The target was an archaeal protein-L-isoaspartate O-methyltransferase.

Target sequence (residues cited without a prefix): MRSNLDLIAHLFDAGYADARIAEAMRKVDRAQFVPASLTPNAYIDSPLPIGHGQTISAPGVVALMSKLLDVKAGMTVLEIGSGSGYQAAILAELVGKRGKIITIERIEWLSAAAKSNCERAGYKNIEFIHGDGSKGYAKNAPYSRIIVTAAAREVPKALTAQLAEGGKLVIPVGQPYRQDLLVIDKLAGGVLKTERSIPVVFVPLIEGY

Starting antibody Fv (heavy chain H:, light chain L:, each numbered sequentially): VH: EVQLVESGGGLVQPGGSLRLSCAASGFNIRNFSIHWVRQAPGKGLEWVGLIFLKKGEIIYDPKFQDRATISADNSKNTAYLQMNSLRAEDTAVYYCARNNLSALAYWGQGTLVTVSS VL: DIQMTQSPSSLSASVGDRVTITCRASRDISDYLNWYQQKPGKAPKVLIYYTDILYEGVPSRFSGSGSGTDYTLTISSLQPEDFATYYCLQNEENPLTFGQGTKVEIK

Computed backbone of the complex, before any changes:
């Protein structure tokens, strides 16, 4: 793909993005979230390195996770693993100005970079937290939606606890670099319902190296 | 600021009916499950059921399903428990509670129902 | 339905004692277990959720542990305000079910 529009058309035709996700992604230019040296590759449906062993997720994975998460306008959404800020910016478009994104990144320089990228793109409804994402962020709980963009060995208890009743959690779970994407609904009474979606490959969610 | 207040308890004859109210303040009852829990004198806690308006869900313990009706009026921010065909063993303090963080975190102080001739 | 069995039904203890209360589920409840404290004439108060996470404002002398079907509430050094009845509750599935309670008495 040579442009953001070409990438989005591909994702829509492949079924990873619906119309609403495609419109949000049209407003978020992926080239603004990759290193300048990788701008020629920004619109390839592949993960790209962003430094220190970290990657920006493949656009198809970002679109699919956004679709599965089923974000509505006005929601408060927790993201674990800010990365470059690309997913956070797309979520910010989906929740709109009345909604809020809280994103947690363990790696300080990456959190600062994500913040810079999102601020430069004009997003004012994203709060960046440097910290251990496996414990969530209880201060703003409960969350209507939670998304984890790093691999976990199991679903962290703190995240399911902080999920609102009627909410959804999308998380890759499994061995490092070999996970299934889980969709977890929290039903009335705090009862959880888990569905598997597709195999994925993510960088491990780190709980205190 | 979150508060739940039960009312509507009292003395009722066997075979009678009673409707209990749970008036909520500090939150919108549509967005949280509201649970009914009872406790007979000197006995343990017993879960009766819940209502979750956001999803249109009402769930009962099977022991009560044929005699209990849980409902709510969102315009009054109030949940209700209707109990029918009351027996002596239904004598209890009835609590309403709100879920938070997958626990029953907020409780009212309860309303006593006495079933006696 | 999942049945919850607490033991002991009651116990006597002194201030400063370590107290342990157990709860057994009839099936694996995957750590979806809460602990509540209730004093006479009062509504229950949540202490612990998800087996081992203290609810905000609960003193650190309370702790929870366990997995599968077997769960434990521990009070490391009993205080005068801890004389109460304690209940476990499973929320793995509806209907939610309580244990029958454990009364902790002075002495």
């Amino acid at each position: 793909m040579r442009s953001n529009l070409d990438l989005i058309a591909h994702l829509f035709d492949a079924g990873y993005a619906d119309a609403r996700i495609a419109e949000a992604m049209r407003k978020v230019d992926r080239a603004q979230f990759v290193p300048a040296s990788l701008t020629p590759n920004a619109y390839i449906d592949s993960p790209l390195p962003i430094g220190h062993g970290q990657t920006i997720s493949a656009p198809g994975v970002v679109a699919l996770m956004s679709k599965l998460l089923d974000v509505k306008a006005g929601m408060t959404v927790l993201e674990i693993g800010s990365g470059s800020g690309y997913q956070a910016a797309i979520l910010a478009e989906l929740v709109g100005k009345r909604g809020k994104i809280i994103t947690i990144e363990r790696i300080e320089w990456l959190s600062a970079a994500a913040k810079s990228n999102c601020e430069r793109a004009g997003y004012k409804n994203i709060e960046f937290i440097h910290g251990d994402g496996s414990k969530g962020y209880a201060k703003n709980a409960p969350y209507s939606r939670i998304i984890v963009t790093a691999a976990a060995r199991e679903v962290p208890k703190a995240l399911t606890a902080q999920l609102a009743e009627g909410g959804k959690l999308v998380i890759p779970v499994g061995q490092p670099y070999r996970q299934d994407l889980l969709v977890i609904d929290k039903l009335a009474g705090g009862v959880l319902k888990t569905e598997r979606s597709i195999p994925v490959v993510f960088v491990p969610l780190i709980e205190g190296y | 600021e979150v508060q739940l207040v039960e009312s509507g308890g009292g003395l009722v004859q066997p075979g009678g009916s009673l409707r209990l109210s749970c008036a909520a303040s500090g939150f919108n009852i549509r967005n949280f499950s509201i649970h009914w829990v009872r406790q007979a004198p000197g006995k343990g806690l017993e879960w009766v059921g819940l209502i979750f308006l956001k999803k249109g869900e009402i769930i009962y313990d099977p022991k009560f399903q044929d005699r209990a009706t849980i409902s709510a009026d969102n315009s009054k921010n109030t949940a209700y428990l209707q109990m029918n065909s009351l027996r002596a063993e239904d004598t209890a303090v009835y609590y309403c509670a709100r879920n938070n963080l997958s626990a029953l975190a907020y409780w009212g102080q309860g309303t006593l129902v006495t079933v006696s001739s | 339905d999942i049945q919850m069995t607490q033991s002991p039904s009651s116990l006597s203890a002194s201030v400063g004692d370590r107290v342990t209360i157990t709860c057994r589920a009839s099936r694996d409840i995957s750590d979806y277990l809460n602990w509540y404290q209730q004093k006479p004439g009062k509504a229950p108060k949540v202490l612990i959720y998800y087996t081992d996470i203290l609810y905000e404002g609960v003193p650190s002398r309370f702790s929870g542990s366990g997995s599968g079907t077997d769960y434990t509430l521990t009070i490391s050094s009993l205080q005068p305000e801890d004389f109460a009845t304690y209940y476990c509750l499973q929320n793995e599935e509806n209907p939610l079910t309580f244990g029958q309670g454990t009364k902790v008495e002075i002495k």

All structures and mutational effects were computed from predicted complexes, and none was measured.

## Variant 1

L:Asn94→Leu, in CDR-L3, was predicted to tighten binding. The asparagine had hydrogen-bonded to the backbone of Ala188, whereas leucine packed against Val191. Covering this nonpolar strand residue was probably worth more than the polar bond. The variant became the parent sequence.

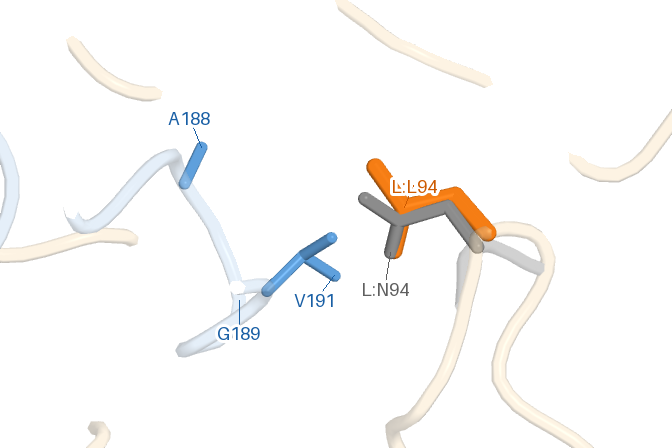
L:Asn94→Leu near Ala188, Gly189 and Val191, with the old side chain gray, the new one orange and target residues blue. The close-ups each come from a single predicted structure, whose polar contacts are dashed; the text counts only contacts that most of the models share.

## Variant 2

The predicted effect of L:Glu93→Pro, also in CDR-L3, was negative. Both residues only grazed Val191, but L:Tyr50 lost its packing against Thr160. Proline may have constrained the loop and shifted the light chain. The mutation was discarded.

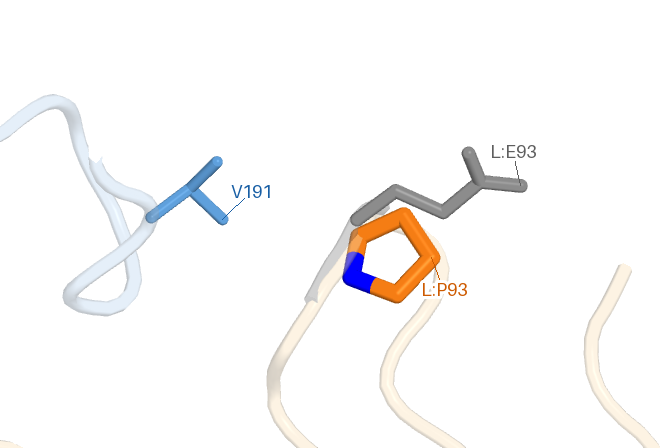
L:Glu93→Pro near Val191.

## Variant 3

With L:Tyr32→Phe, in CDR-L1, computed affinity roughly matched the parent sequence. Either ring rested on Leu192, and L:Asp31 gained packing against Lys157. The hydroxyl appeared dispensable, but tyrosine was retained.

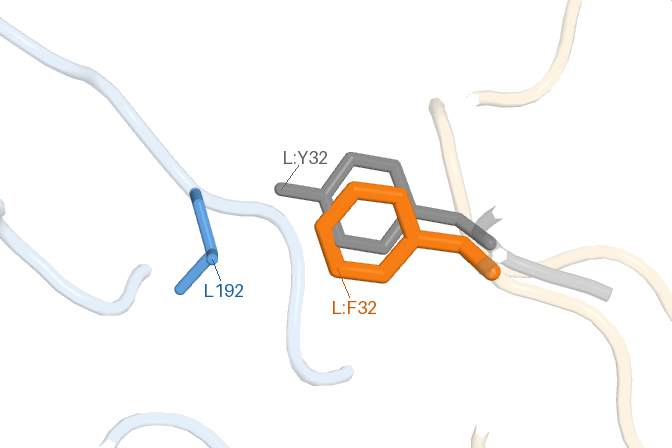
L:Tyr32→Phe near Leu192.

## Variant 4

The framework mutation L:Tyr49→Arg was classified by the prediction as strongly affinity-reducing. Tyrosine had lain against Ala161, on a target helix, and with arginine no reliable complex was obtained. A flexible, charged chain was presumably a poor partner for the alanine methyl group. Tyrosine was kept.

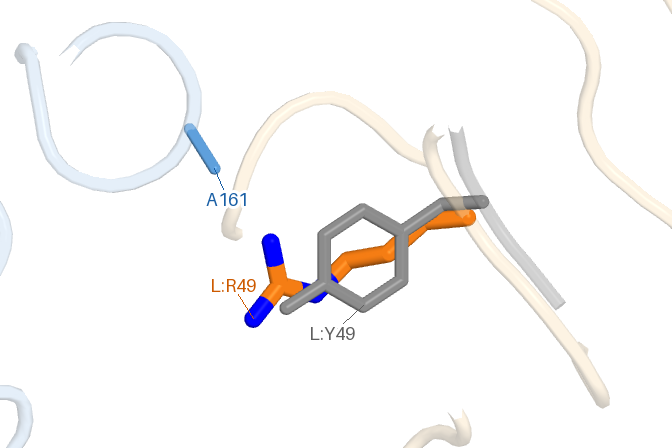
L:Tyr49→Arg near Ala161.

## Variant 5

According to the prediction, H:Ser33→Pro, in CDR-H1, made the binder much worse at holding the target. Serine had hydrogen-bonded to the loop residue Glu165 through both backbone and side chain. Proline has neither a hydroxyl nor an amide hydrogen, which may explain why its binding mode was uncertain. It was rejected.

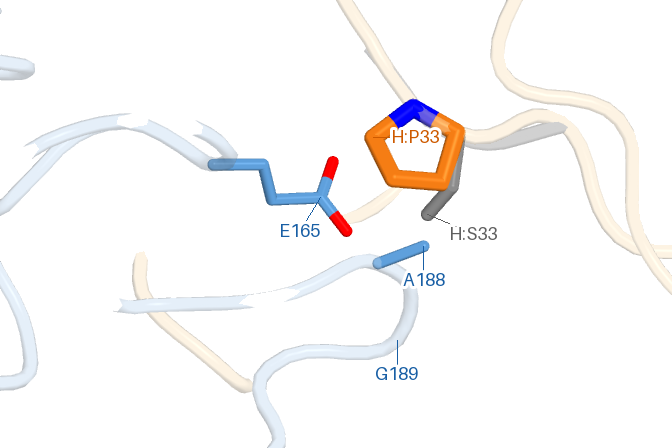
H:Ser33→Pro, overlaid on the parent pose, near Glu165, Ala188 and Gly189.

## Variant 6

Predicted binding was severely impaired by H:Phe52→Tyr, in CDR-H2, and phenylalanine was kept. Tyrosine preserved the packing on Glu165, Gly166 and Ala188 and added hydrogen bonds to the Glu165 and Gly166 backbone. H:Ser33 also gained packing on Ala188, and L:Asn91 a bond to the Gly189 backbone, but H:Leu101 lost contact with Ala161 and Gln162. Accommodating the hydroxyl may have displaced CDR-H3, although the contacts did not readily explain so large a penalty.

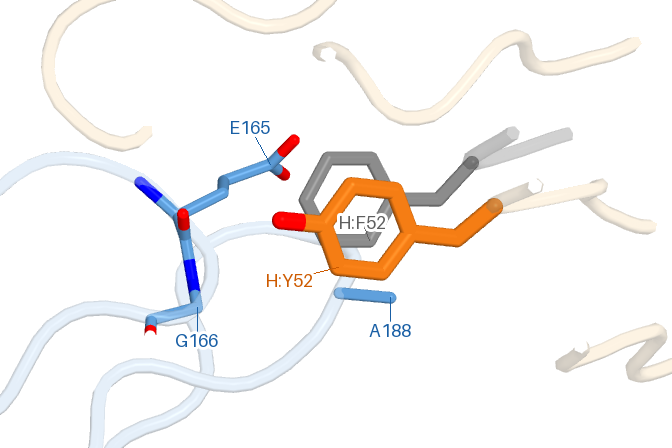
H:Phe52→Tyr near Glu165, Gly166 and Ala188.

## Variant 7

H:Leu101→Asp, in CDR-H3, was predicted to loosen binding. Leucine had covered Ala161 and Gln162. Aspartate instead lay against Pro142, Ala164 and Glu165, bonding to the Glu165 backbone and, through its own backbone, to Lys186. H:Ser102 and L:Asn91 gained bonds to the backbones of Ala161 and Gly189, respectively, while L:Tyr50 lost its bond and packing with Thr160. That loss and the new carboxylate's proximity to the like charge of Glu165 probably outweighed the gains. Leucine was retained.

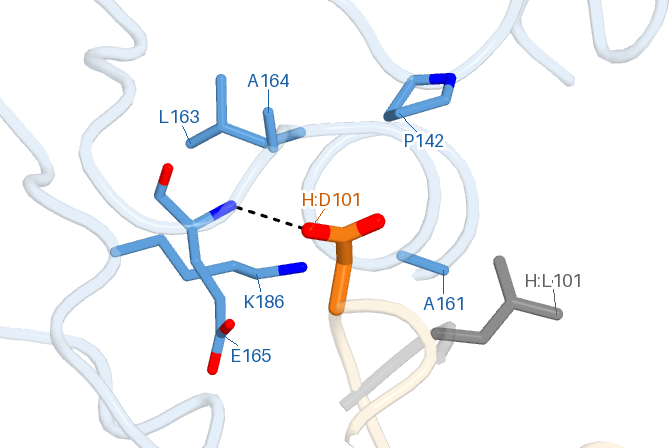
H:Leu101→Asp, with the parent overlaid on the new pose, near Pro142, Ala161, Glu165 and Lys186.

## Variant 8

The computed effect of H:Leu50→Ile, in CDR-H2, was strongly negative. Leucine had packed against Ala188, whereas its isomer yielded no dependable pose. Branching closer to the backbone may have spoiled a close fit despite similar hydrophobicity. The mutation was dropped.

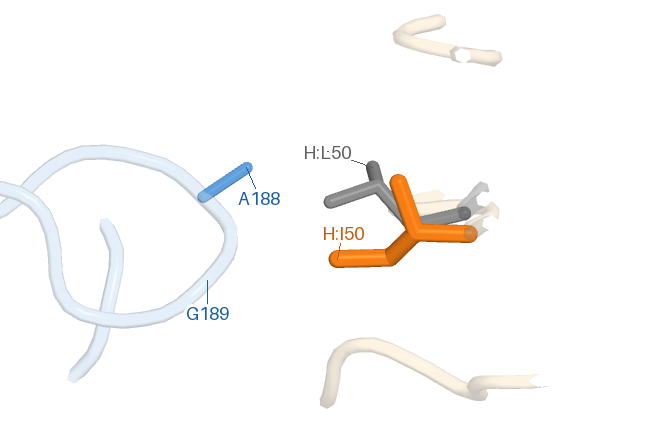
H:Leu50→Ile near Ala188 and Gly189.

## Variant 9

L:Tyr49→Phe left predicted affinity about level with the parent sequence. Phenylalanine touched Ala161 more lightly than tyrosine, and H:Ser33 gained a bond to the Gly189 backbone. The ring thus seemed to matter more than the hydroxyl. The parent sequence was unchanged.

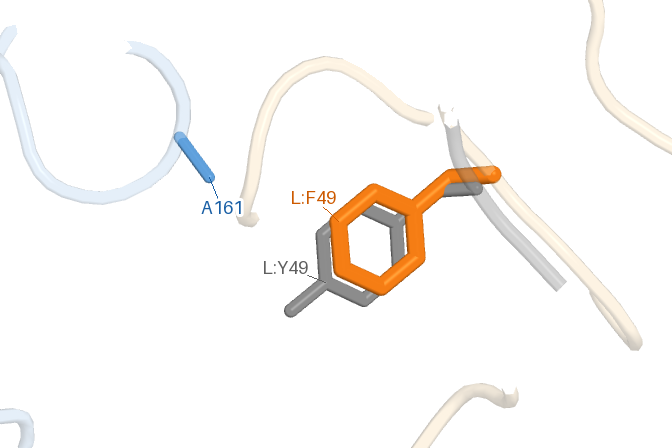
L:Tyr49→Phe near Ala161.

## Variant 10

H:Ser102→Ala, in CDR-H3, was predicted to be affinity-enhancing. Serine had hydrogen-bonded to Lys186, while alanine merely brushed Ala161. The neighboring H:Leu101 backbone now bonded to Lys186, suggesting that the lysine kept a partner while the binder shed a hydroxyl that was costly to bury. The mutation was carried forward.

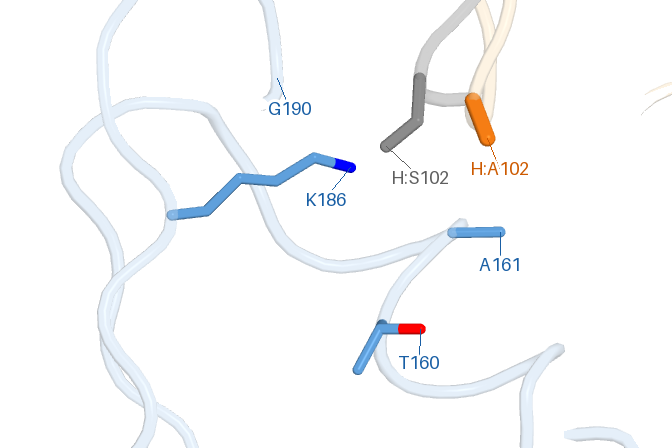
H:Ser102→Ala near Thr160, Ala161, Lys186 and Gly190.

## Variant 11

In the model, H:Ser33→Gly greatly weakened the binder's hold on the target. The serine's bonds to Glu165 gave way to a complex that could not be placed reliably. Glycine retains the amide hydrogen that proline lacks, so the shared loss of the hydroxyl was a plausible cause, though both could also alter the loop's shape. Serine was kept.

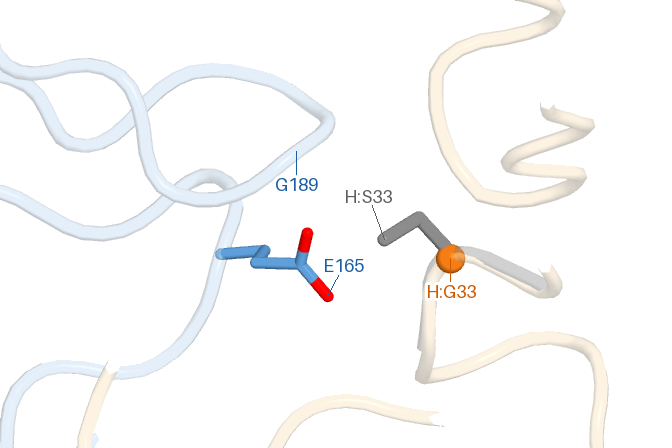
H:Ser33→Gly, overlaid on the parent pose, near Glu165 and Gly189.

## Variant 12

Predicted binding was improved by H:Asn99→Leu, in CDR-H3. Asparagine had hydrogen-bonded to Glu165, whereas leucine packed across Glu165, Gly189 and Gly190. H:Ser33 gained packing on Ala188, and L:Asn91 a bond to the Gly189 backbone. Glycines leave the backbone accessible, and leucine probably filled the space between the two target segments better. This variant became the parent sequence.

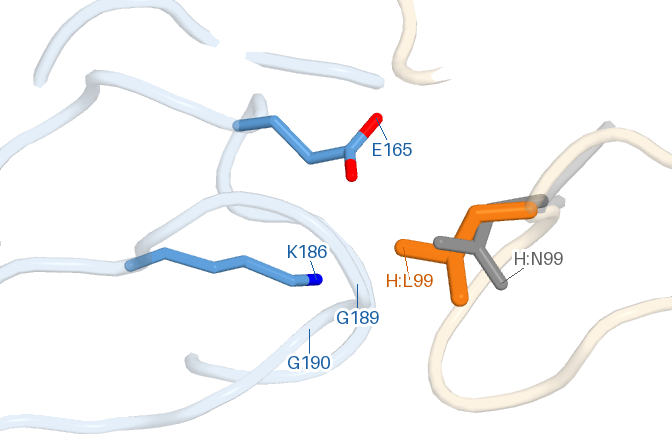
H:Asn99→Leu near Glu165, Lys186, Gly189 and Gly190.

## Variant 13

L:Tyr49→Trp was predicted to bind more loosely and was not adopted. Tryptophan packed on Ala161, which tyrosine only grazed in this parent. However, packing was lost between L:Tyr50 and Ala161, H:Ser33 and Ala188, and H:Leu99 and Gly190. The larger ring may have pushed the partners apart.

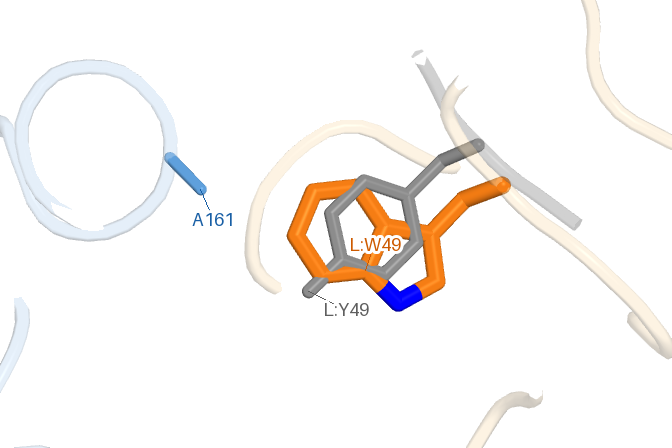
L:Tyr49→Trp near Ala161.

## Variant 14

H:Leu99→Ser had a large negative effect on computed binding. A hydrogen bond to Glu165 replaced the packing on Glu165, Gly189 and Gly190. H:Phe32 also lost contact with Pro142, H:Ser33 its bond to the Gly189 backbone, and H:Leu101 its bond to Lys186. As with asparagine, bonding to Glu165 apparently could not substitute for nonpolar bulk. Leucine was retained.

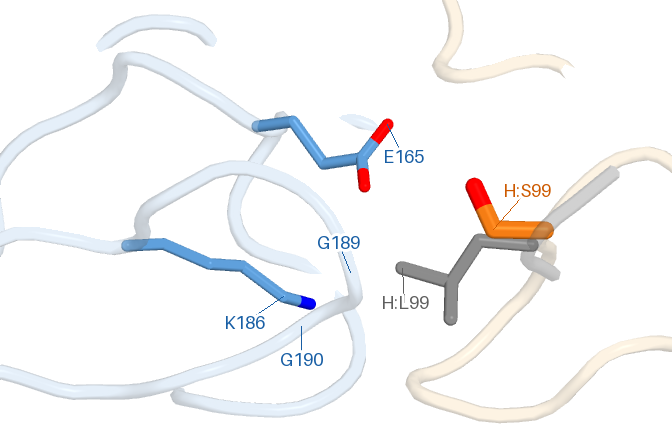
H:Leu99→Ser near Glu165, Lys186, Gly189 and Gly190.

## Variant 15

With L:Tyr32→Val, predicted affinity stayed close to that of the parent sequence. The tyrosine's packing on Leu192 vanished, and valine made no persistent contact. The H:Ser33–Ala188, H:Leu99–Gly190 and H:Leu101–Lys186 interactions were also lost, so the contacts did not explain this tolerance. Tyrosine was kept.

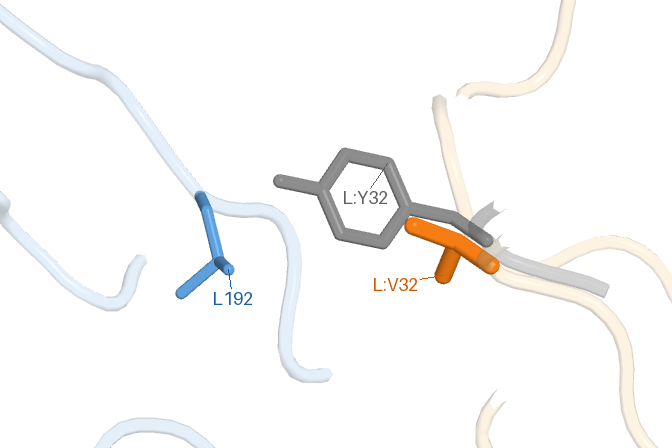
L:Tyr32→Val near Leu192.

## Variant 16

H:His35→Ser, in CDR-H1, was classified as essentially affinity-neutral in the prediction. Histidine had only skimmed Gly189, and serine had no stable target contact, suggesting little was at stake. The mutation was not adopted.

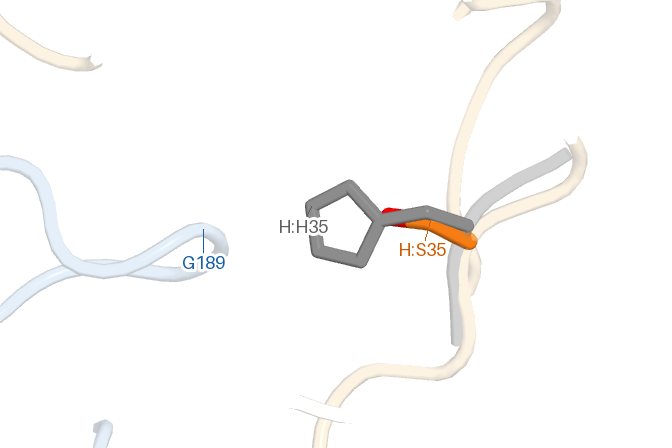
H:His35→Ser near Gly189.

## Variant 17

According to the prediction, H:Lys54→Arg, in CDR-H2, made the binder about equally good at holding the target. Lysine had made marginal contact with Glu165, and arginine formed no lasting interaction despite its complementary charge. The position appeared peripheral, and lysine was retained.

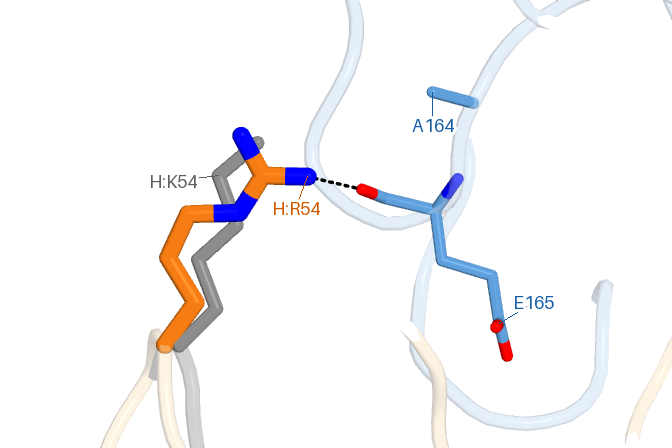
H:Lys54→Arg near Ala164 and Glu165.

## Final design and target preferences

The best design combined L:Asn94→Leu, H:Ser102→Ala and H:Asn99→Leu. It was predicted to bind far better than the starting Fv, with a confidently modelled interface.

Final sequence: VH: EVQLVESGGGLVQPGGSLRLSCAASGFNIRNFSIHWVRQAPGKGLEWVGLIFLKKGEIIYDPKFQDRATISADNSKNTAYLQMNSLRAEDTAVYYCARLNLAALAYWGQGTLVTVSS VL: DIQMTQSPSSLSASVGDRVTITCRASRDISDYLNWYQQKPGKAPKVLIYYTDILYEGVPSRFSGSGSGTDYTLTISSLQPEDFATYYCLQNEELPLTFGQGTKVEIK

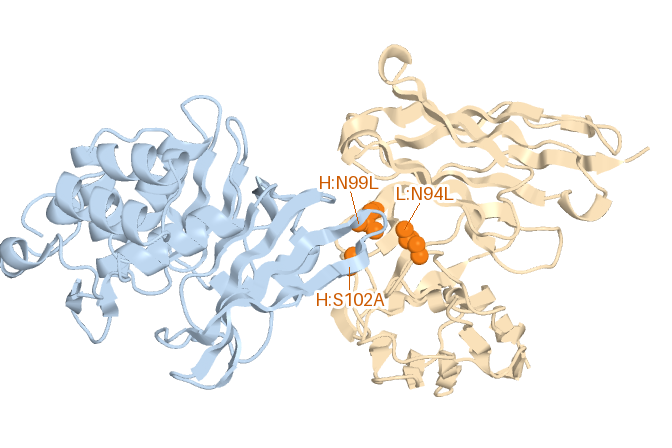
The final complex, with the target pale blue, the binder pale orange and side chains differing from the start shown as orange spheres.

The predictions favored nonpolar side chains at three initially polar positions: leucine at H:99 against Glu165, Gly189 and Gly190, leucine at L:94 against Val191, and alanine at H:102, with the H:Leu101 backbone bonding to Lys186. They also favored keeping H:Ser33 bonded to Glu165, H:Leu50 and H:Phe52 against Ala188, H:Leu101 against Ala161, and a tyrosine or phenylalanine at L:49. L:Tyr50 bonded to Lys157 and Thr160, and L:Asp52 formed a salt bridge with Lys157, but neither was varied. L:32, H:35 and H:54 tolerated the substitutions tried.

The predictions argued against proline or glycine at H:33, serine at H:99, isoleucine at H:50, an added hydroxyl at H:52, a carboxylate at H:101 near Glu165, arginine or tryptophan at L:49, and proline at L:93. Overall, they favored closely fitted nonpolar packing around the serine–Glu165 bonds over additional hydrogen bonding.